# Nanobody mutations against a bacterial DUF4404 domain-containing protein

Target sequence: MLDLLVELKSEVNSLSETHEDDAHTIAGLAGVSANEATRESTNPETLKHSIGGLQASVEAFEESHPKLAGAVNRVCNALSNLGI

Starting nanobody, numbered sequentially along the chain: QVQLVESGGGLVQAGGSLRLACIASGRTSRISDTAWFRQAPGKEREFVAAINEYSGRTYYGESVKGRFTISRDNAKNTVYLQMNRLKPEDTAVYFCAARIQFGFRRFGEEYFDFWGQGTQVTVSS

Predicted complex (target, then binder):
Amino acid sequence: MLDLLVELKSEVNSLSETHEDDAHTIAGLAGVSANEATRESTNPETLKHSIGGLQASVEAFEESHPKLAGAVNRVCNALSNLGI
Amino acid sequence: QVQLVESGGGLVQAGGSLRLACIASGRTSRISDTAWFRQAPGKEREFVAAINEYSGRTYYGESVKGRFTISRDNAKNTVYLQMNRLKPEDTAVYFCAARIQFGFRRFGEEYFDFWGQGTQVTVSS
């Protein structure tokens, strides 16, 4: 998990050079999702919605920033495994 | 494992409507996308529509956009394909498919891990 979040942070930093607001949103959604997945008593519906939001936030960048999209997918898979 | 069972296929006249259902069982909570594909005789399997189980976003192949609607009923673990204004070229076996991994807009059949056995839709002219 930590390695995936470091990779995601790197790709988000790259995006922030041209899409600062989107990068901030993606980072925030990743943090919310990670916090929800690691709670002592995770709510699966809440986690599912936050992961959905995270994935949706990068969908428009899939073709222009494939490494970012890949990093987000790996994070989404890992968070889903933890809490769903 | 995930098991998928399609229903609702049949014979319908051109211009008519049909609703397919895909009922999922097993470890369904991890499904990321559920999709419909179709295969006409002698042709490759074609993407029809998908719904993302996490975000609720829907996606459609160009040949069905505006005529077909994909939706889900969470209480029944069921995904529906409402097919309106059917044409003879919509005749095919329709397959429900599901995947665990997140793939965004990549809907090639090779990205789906679980498949139903298919249901025949025949549209007469």
């Amino acid at each position: 998990m930590l390695d995936l979040l470091v990779e995601l942070k790197s790709e988000v930093n790259s995006l922030s050079e041209t899409h600062e607001d989107d990068a901030h949103t993606i980072a925030g959604l990743a943090g919310v999702s990670a916090n929800e997945a690691t709670r002592e008593s995770t709510n699966p519906e809440t986690l599912k919605h936050s992961i959905g939001g995270l994935q949706a936030s990068v969908e428009a960048f899939e073709e222009s920033h494939p490494k970012l999209a890949g990093a987000v997918n790996r994070v989404c898979n890992a968070l889903s495994n933890l809490g769903i | 494992q995930v098991q998928l069972v399609e229903s609702g296929g049949g014979l319908v006249q051109a211009g008519g409507s049909l609703r397919l259902a895909c009922i999922a069982s097993g470890r369904t909570s991890r499904i990321s996308d559920t999709a419909w594909f179709r295969q006409a005789p002698g042709k490759e399997r074609e993407f029809v529509a998908a719904i993302n189980e996490y975000s609720g976003r829907t996606y459609y192949g160009e040949s069905v956009k505006g005529r077909f609607t994909i939706s889900r009923d969470n209480a029944k673990n069921t995904v529906y394909l409402q097919m309106n204004r059917l044409k003879p070229e919509d005749t095919a076996v329709y397959f429900c498919a599901a995947r665990i991994q997140f793939g965004f807009r990549r809907f090639g059949e090779e990205y789906f891990d679980f498949w139903g056995q298919g249901t025949q839709v025949t549209v007469s002219s």

All structures and binding outcomes here are computed, and none has been tested by experiment.

## R30N/Y54F/F102W

In the starting design, our reference, binder R30 (CDR1) and Y54 (CDR2) hydrogen-bond to target S80, while binder F102 (CDR3) lies against target I51, Q55, N73, C76 and N77. Does R30N/Y54F/F102W reduce predicted affinity?

Prediction: Yes, it seems to fall sharply. No reliable bound structure emerges, and the three mutations cannot be judged separately.

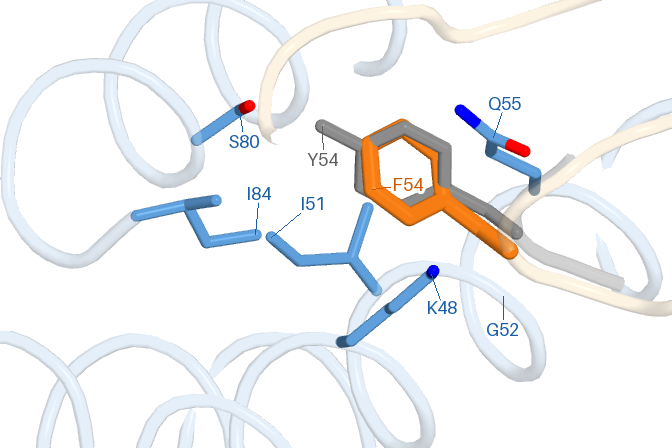
Y54F near target K48, I51, S80 and I84, with the old side chain gray, the new one orange and target residues blue. Dashes in these pictures mark polar contacts in a single prediction; the text counts only contacts that most of the models share.

## R30H/S55N/Q101Y

Binder R30 hydrogen-bonds to target S80 and N81, binder S55 (CDR2) rests on target G52, and binder Q101 (CDR3) grazes target N77. Is this candidate expected to favour or disfavour binding?

Prediction: It strongly disfavours binding. The complex is too uncertain to read, though histidine may lack arginine's reach.

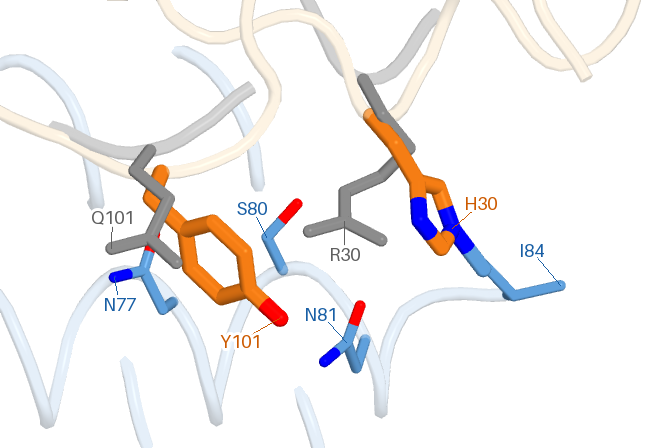
R30H and Q101Y beside target N77, S80, N81 and I84.

## S55N/R57Y/F102S

Binder S55 touches target G52, binder R57 (CDR2) forms a salt bridge with target E59, and binder F102 covers target I51 and C76. Does this candidate improve modelled complementarity?

Prediction: No, binding worsens greatly, with no dependable placement. Losing a positive charge and an aromatic ring together is a plausible cause.

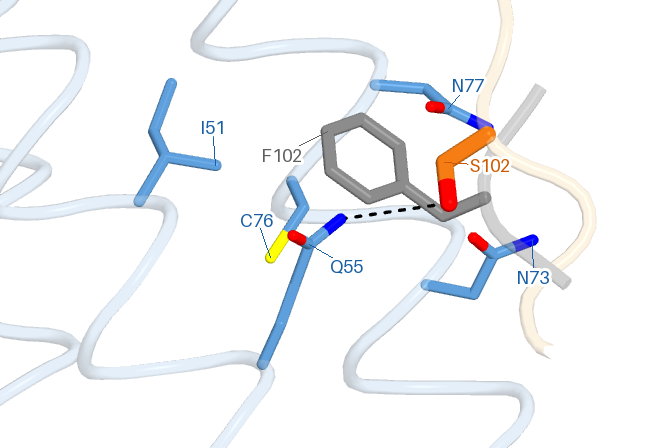
F102S with target I51, Q55, N73, C76 and N77.

## F102W

Besides its ring contacts, binder F102 makes a backbone hydrogen bond to target N73. Assume F102W alone were introduced. Is binding predicted to drop?

Prediction: Yes, it drops, and the binding mode becomes unclear. Tryptophan is also aromatic, so its larger size or different shape may be the difficulty.

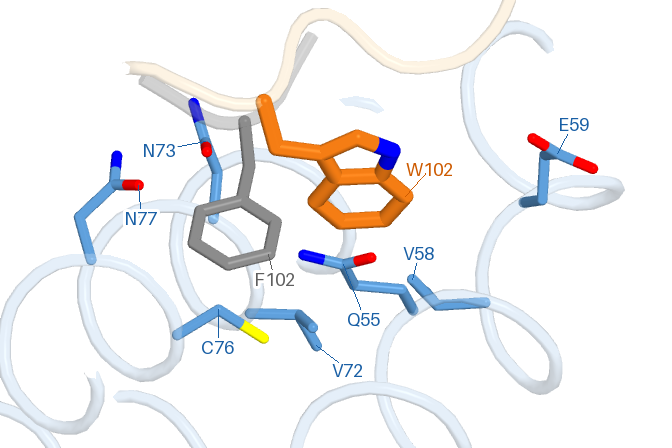
F102W among target Q55, V58, N73, C76 and N77.

## Y59R/F104Y/R106L

Binder Y59 (CDR2) hydrogen-bonds to target E59. In CDR3, F104 nestles against target V58 and A69, and R106 pairs with target E62. If the binder carried Y59R/F104Y/R106L, would predicted binding get stronger?

Prediction: No, it would weaken markedly. Without a trustworthy complex, a lost salt bridge and a hydroxyl added near nonpolar residues are only possible explanations.

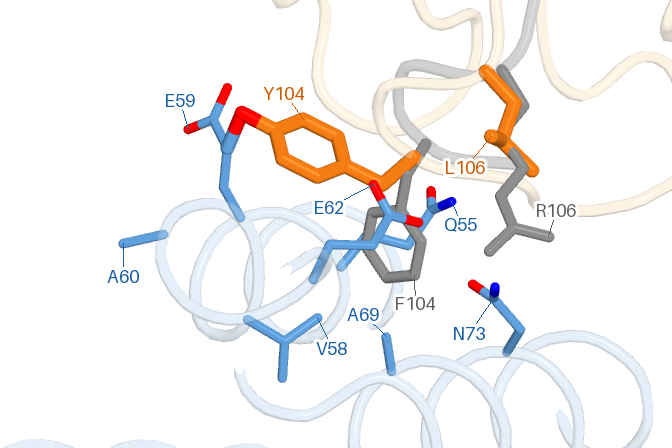
F104Y and R106L near target V58, E59, E62 and A69.

## S29I

Binder S29, in CDR1, hydrogen-bonds to target K48 through its backbone. Tag the S29I candidate's predicted binding as better, worse or a tie.

Prediction: Much worse. No convincing arrangement is found. Isoleucine could in principle keep a backbone bond, so the contacts do not explain this result.

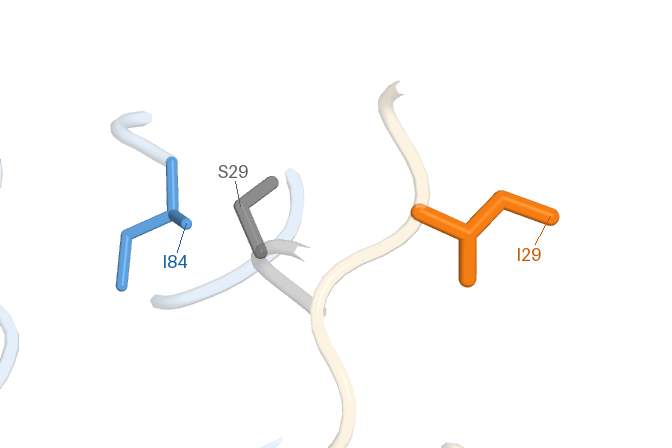
S29I laid onto the earlier design's pose, beside target I84.

## Y59F/F102L/R106H

Binder Y59 hydrogen-bonds to target E59, binder F102 lies against target I51 and C76, and binder R106 forms a salt bridge with target E62. Does this candidate reduce computed affinity?

Prediction: Yes, it seems to decrease steeply, leaving the interface unresolved. Removing a hydroxyl, a ring and a dependable positive charge could each contribute.

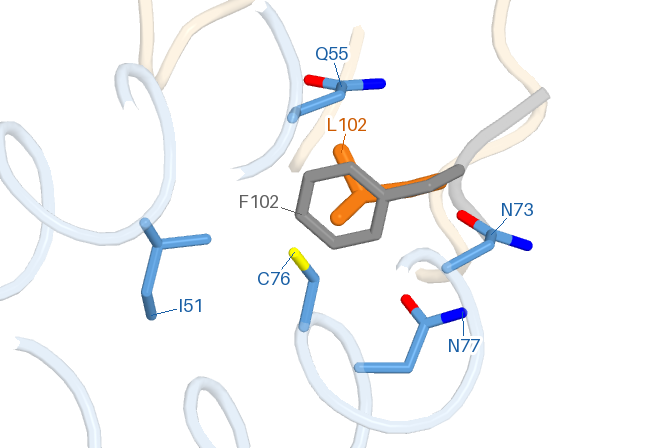
F102L facing target I51, Q55, N73, C76 and N77.

## Y54E

Binder Y54 lays its ring against target K48, I51 and I84 and hydrogen-bonds to target S80. Comment on whether Y54E favours or disfavours predicted binding.

Prediction: It heavily disfavours binding, and no credible complex forms. Although glutamate might pair with the target lysine, it probably replaces the ring poorly beside the isoleucines.

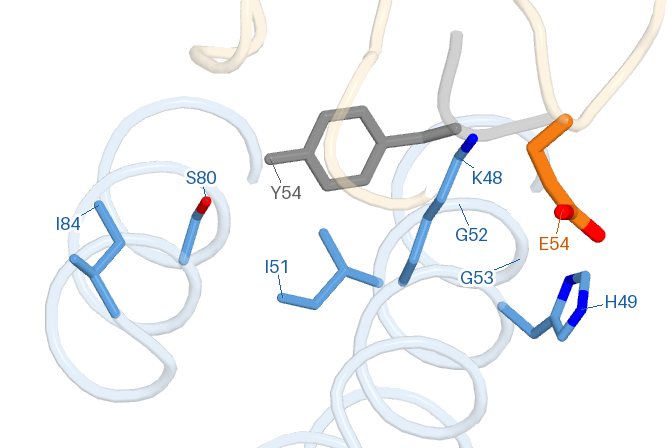
Y54E near target K48, I51, S80 and I84.

## Y54W

The same binder tyrosine combines nonpolar contact at target I51 with a hydrogen bond to target S80. Does Y54W improve modelled complementarity?

Prediction: No, binding becomes far worse, with the binder's position in doubt. Aromatic character alone appears insufficient, so tyrosine's particular shape and hydroxyl may matter.

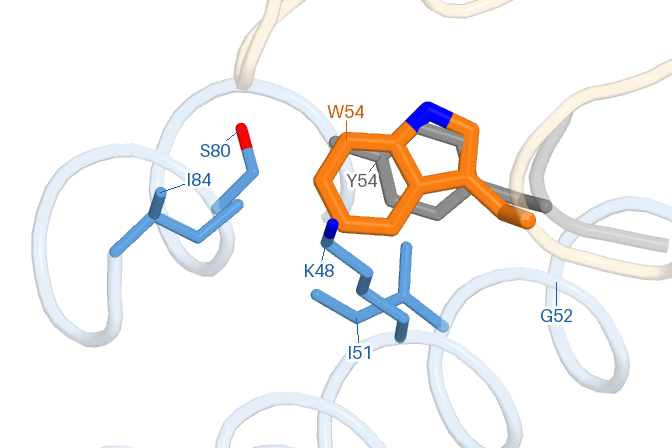
Y54W beside target K48, I51, G52, S80 and I84.

## R105H

Binder R105 (CDR3) forms a salt bridge with target E59 and a backbone hydrogen bond to target E62. With R105H introduced, is binding predicted to drop?

Prediction: Yes, it drops, and the docking is uncertain. Histidine is shorter and mostly neutral, which likely suits this acidic patch less well.

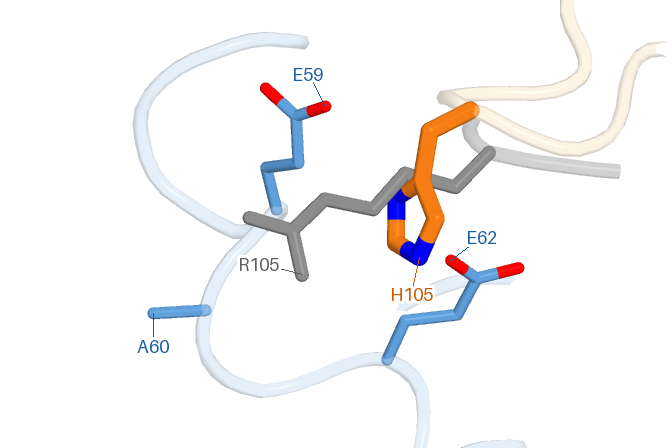
R105H near target E59, A60 and E62.

## R30S

Binder R30 hydrogen-bonds to target S80 and N81 and leans on target I84. If the binder carried R30S, would its predicted binding get stronger?

Prediction: No, it would weaken considerably. No firm binding mode appears, perhaps because serine is too short to reach the end of the target.

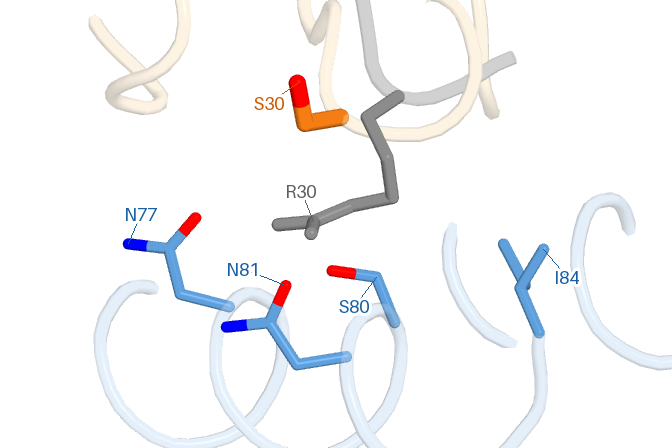
R30S with target N77, S80, N81 and I84.

## R30Q/Y54I/R105Y

Binder R30 and Y54 both contact target S80 and I84, while binder R105 pairs with target E59. Is this candidate predicted to be better, worse or a tie?

Prediction: Far worse, with no reliable interface. The result agrees with the single mutations at these positions, although no one change can be blamed.

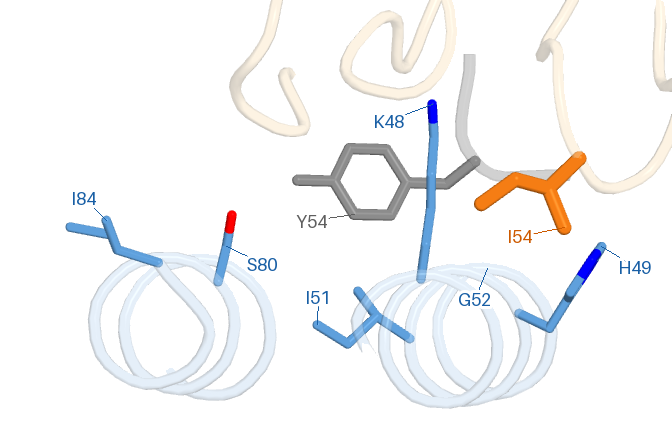
Y54I near target K48, I51, S80 and I84.

## F104D

Binder F104 sits against target Q55, V58, E59, E62, A69 and N73. Does F104D reduce predicted affinity?

Prediction: Yes, it seems to fall substantially, and the binder cannot be placed with confidence. Aspartate probably sacrifices nonpolar contact while bringing negative charge close to the target's glutamates.

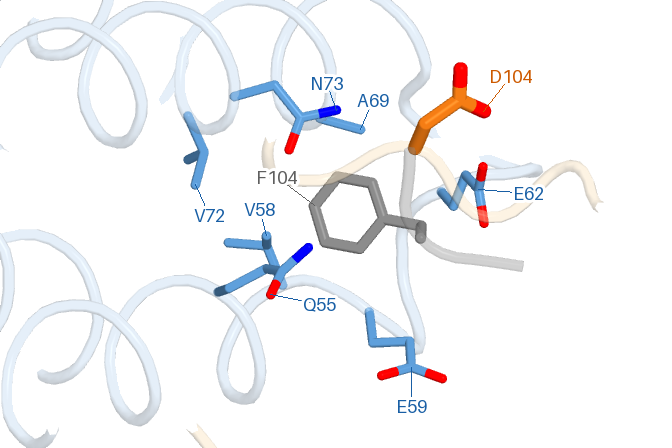
F104D laid onto the earlier design's pose, among target V58, E59, E62, A69 and V72.

## S29I/E53H/G103E

Binder S29 makes a backbone hydrogen bond to target K48, which binder E53 (CDR2) only brushes. Binder G103 (CDR3) skims target Q55, E62 and N73. Comment on whether this candidate is expected to favour or disfavour binding.

Prediction: It favours binding and becomes the reference. Binder I29 keeps the backbone bond and now lies against target P44, E45, K48 and I84, while binder H53 and E103 make only marginal contact. Binder Y54, Q101 and F104 gain contact with target Q55, N77 and V72, respectively. Binder R30 lets go of target S80, and binder N52 loses its hydrogen bond to target Q55.

The added packing may help, but S29I alone fares much worse. One or both companion mutations therefore seem necessary, perhaps through an effect on loop shape.

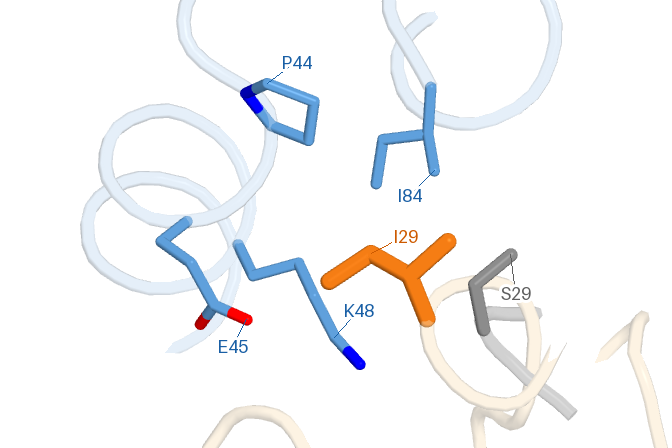
S29I against target P44, E45, K48 and I84.

## F102M/E103Q/F104L

In the new reference, binder F102 touches target Q55 and N73, binder E103 grazes target N73, and binder F104 spreads across target V58, A69 and V72 and their polar neighbours. Does this candidate improve modelled complementarity?

Prediction: No, binding worsens, and the reference stays. Binder M102 contacts target C76 and N77, and binder Q103 remains peripheral. Binder L104 keeps target A69 but loses target V58, V72 and N73, suggesting that leucine covers this patch less fully. Despite some CDR2 gains, binder I29 also loses target P44, I84 and its bond to K48.

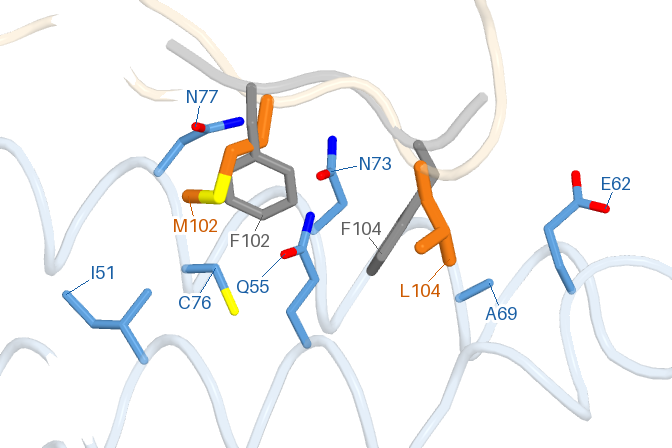
F104L and F102M near target Q55, E62, A69, N73, C76 and N77.

## Q101L/F102W/F104Y

Binder Q101 rests on target N77, binder F102 on target Q55 and N73, and binder F104 on target V58, A69 and V72. Assume all three mutations were introduced. Is binding predicted to drop?

Prediction: Yes, severely, and no well-defined complex remains. Enlarging both rings may crowd the interface, consistent with the earlier F102W result.

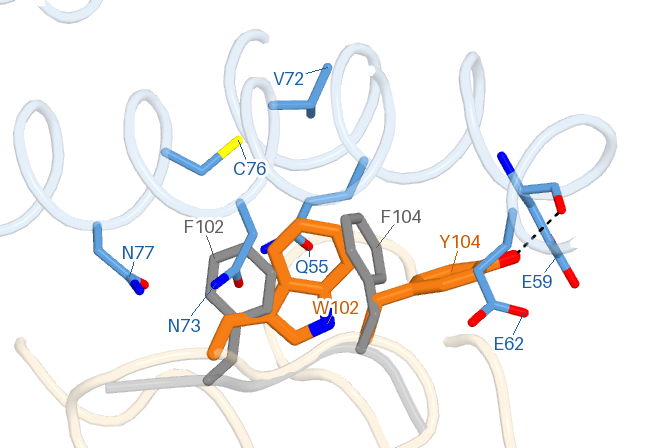
F104Y and F102W beside target Q55, E62, V72, N73 and N77.

## S55P

Binder S55 sits against target G52, a helix position with no side chain. If the binder carried S55P, would predicted binding get stronger?

Prediction: No, it would be much weaker, with the bound geometry unsettled. Proline restricts the backbone and lacks an amide hydrogen, so it may distort CDR2.

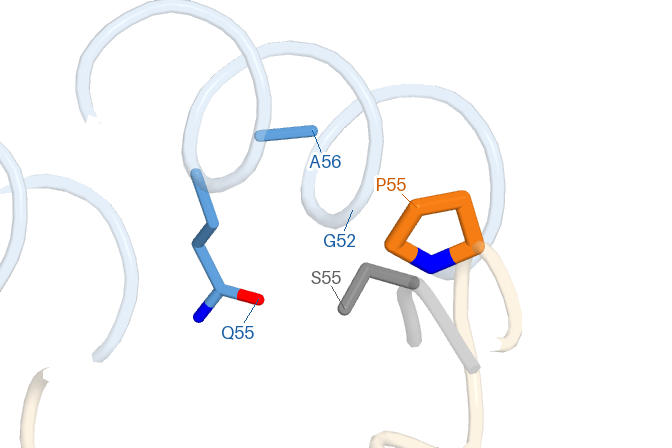
S55P near target G52, Q55 and A56.

## S55N

Binder S55 touches target G52 without hydrogen-bonding to the nearby target Q55. Tag the S55N candidate's predicted binding as better, worse or a tie.

Prediction: Better, and it becomes the reference. Binder N55 keeps the G52 contact and hydrogen-bonds to target Q55, and binder N52 regains its own bond to that residue. The longer amide side chain probably supplies the reach. Earlier candidates containing S55N may have suffered from their other mutations or their different background.

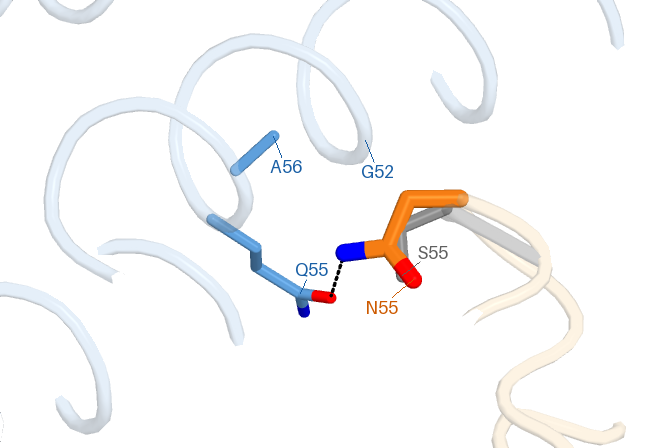
S55N with target G52, Q55 and A56.

## Y54L/E103Y/R105E

Binder Y54 contacts target K48, I51 and Q55 and hydrogen-bonds to target S80. Binder E103 skims target N73, and binder R105 now pairs with target E62. Does this candidate reduce computed affinity?

Prediction: Yes, it seems to decrease greatly, so the reference stays. The complex is unreliable, but charge reversal beside target E62 and loss of the tyrosine are both plausible causes.

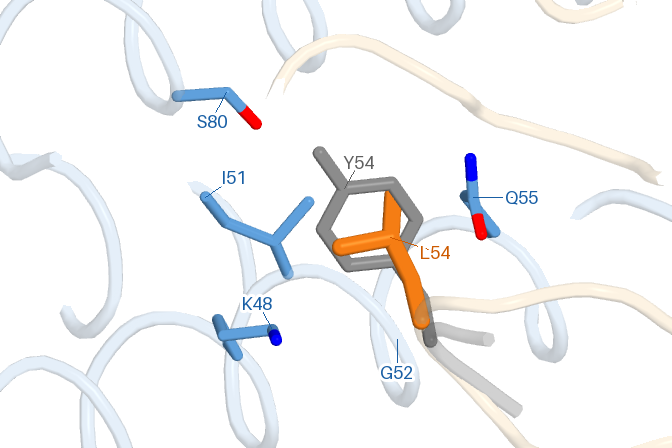
Y54L near target K48, I51, Q55 and S80.

## The best design and what the target wants

The best design carries S29I/E53H/S55N/G103E. Its predicted binding is far better than the starting design's, with moderate confidence in the interface.

Final sequence: QVQLVESGGGLVQAGGSLRLACIASGRTIRISDTAWFRQAPGKEREFVAAINHYNGRTYYGESVKGRFTISRDNAKNTVYLQMNRLKPEDTAVYFCAARIQFEFRRFGEEYFDFWGQGTQVTVSS

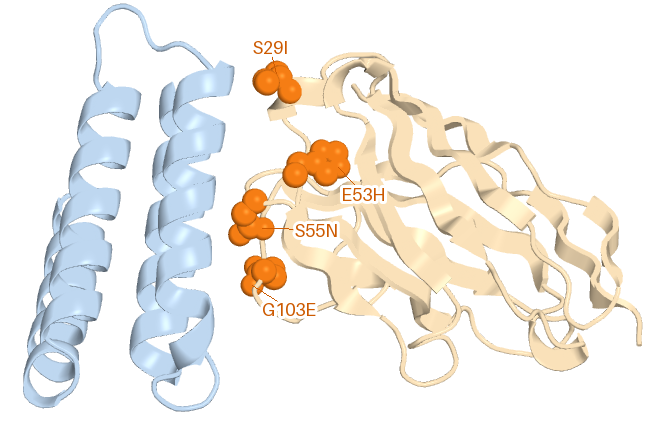
The final complex, with the target pale blue, the binder pale orange and side chains that differ from the start as orange spheres.

The predictions favour aromatic residues of specific shapes along the target's helices. Binder Y54 covers target K48 and I51 while bonding to target S80. Binder F102 lies against target Q55 and N73, and binder F104 covers target V58, A69 and V72. Every candidate replacing one of these is predicted to bind less well.

Around these rings, the predictions favour amides at binder 52 and 55 to hydrogen-bond with target Q55, and arginines at binder 57 and 105 to meet the acidic patch of target E59 and E62. Binder R30 is best kept long, reaching target I84. Isoleucine at binder 29 suits the surface around target P44 and K48, but is supported only alongside H53 and E103.

The changes to avoid, on these predictions, are tryptophan at binder 54 or 102, acidic residues at 54 or 104, proline at 55, and loss of the arginine at 30 or 105.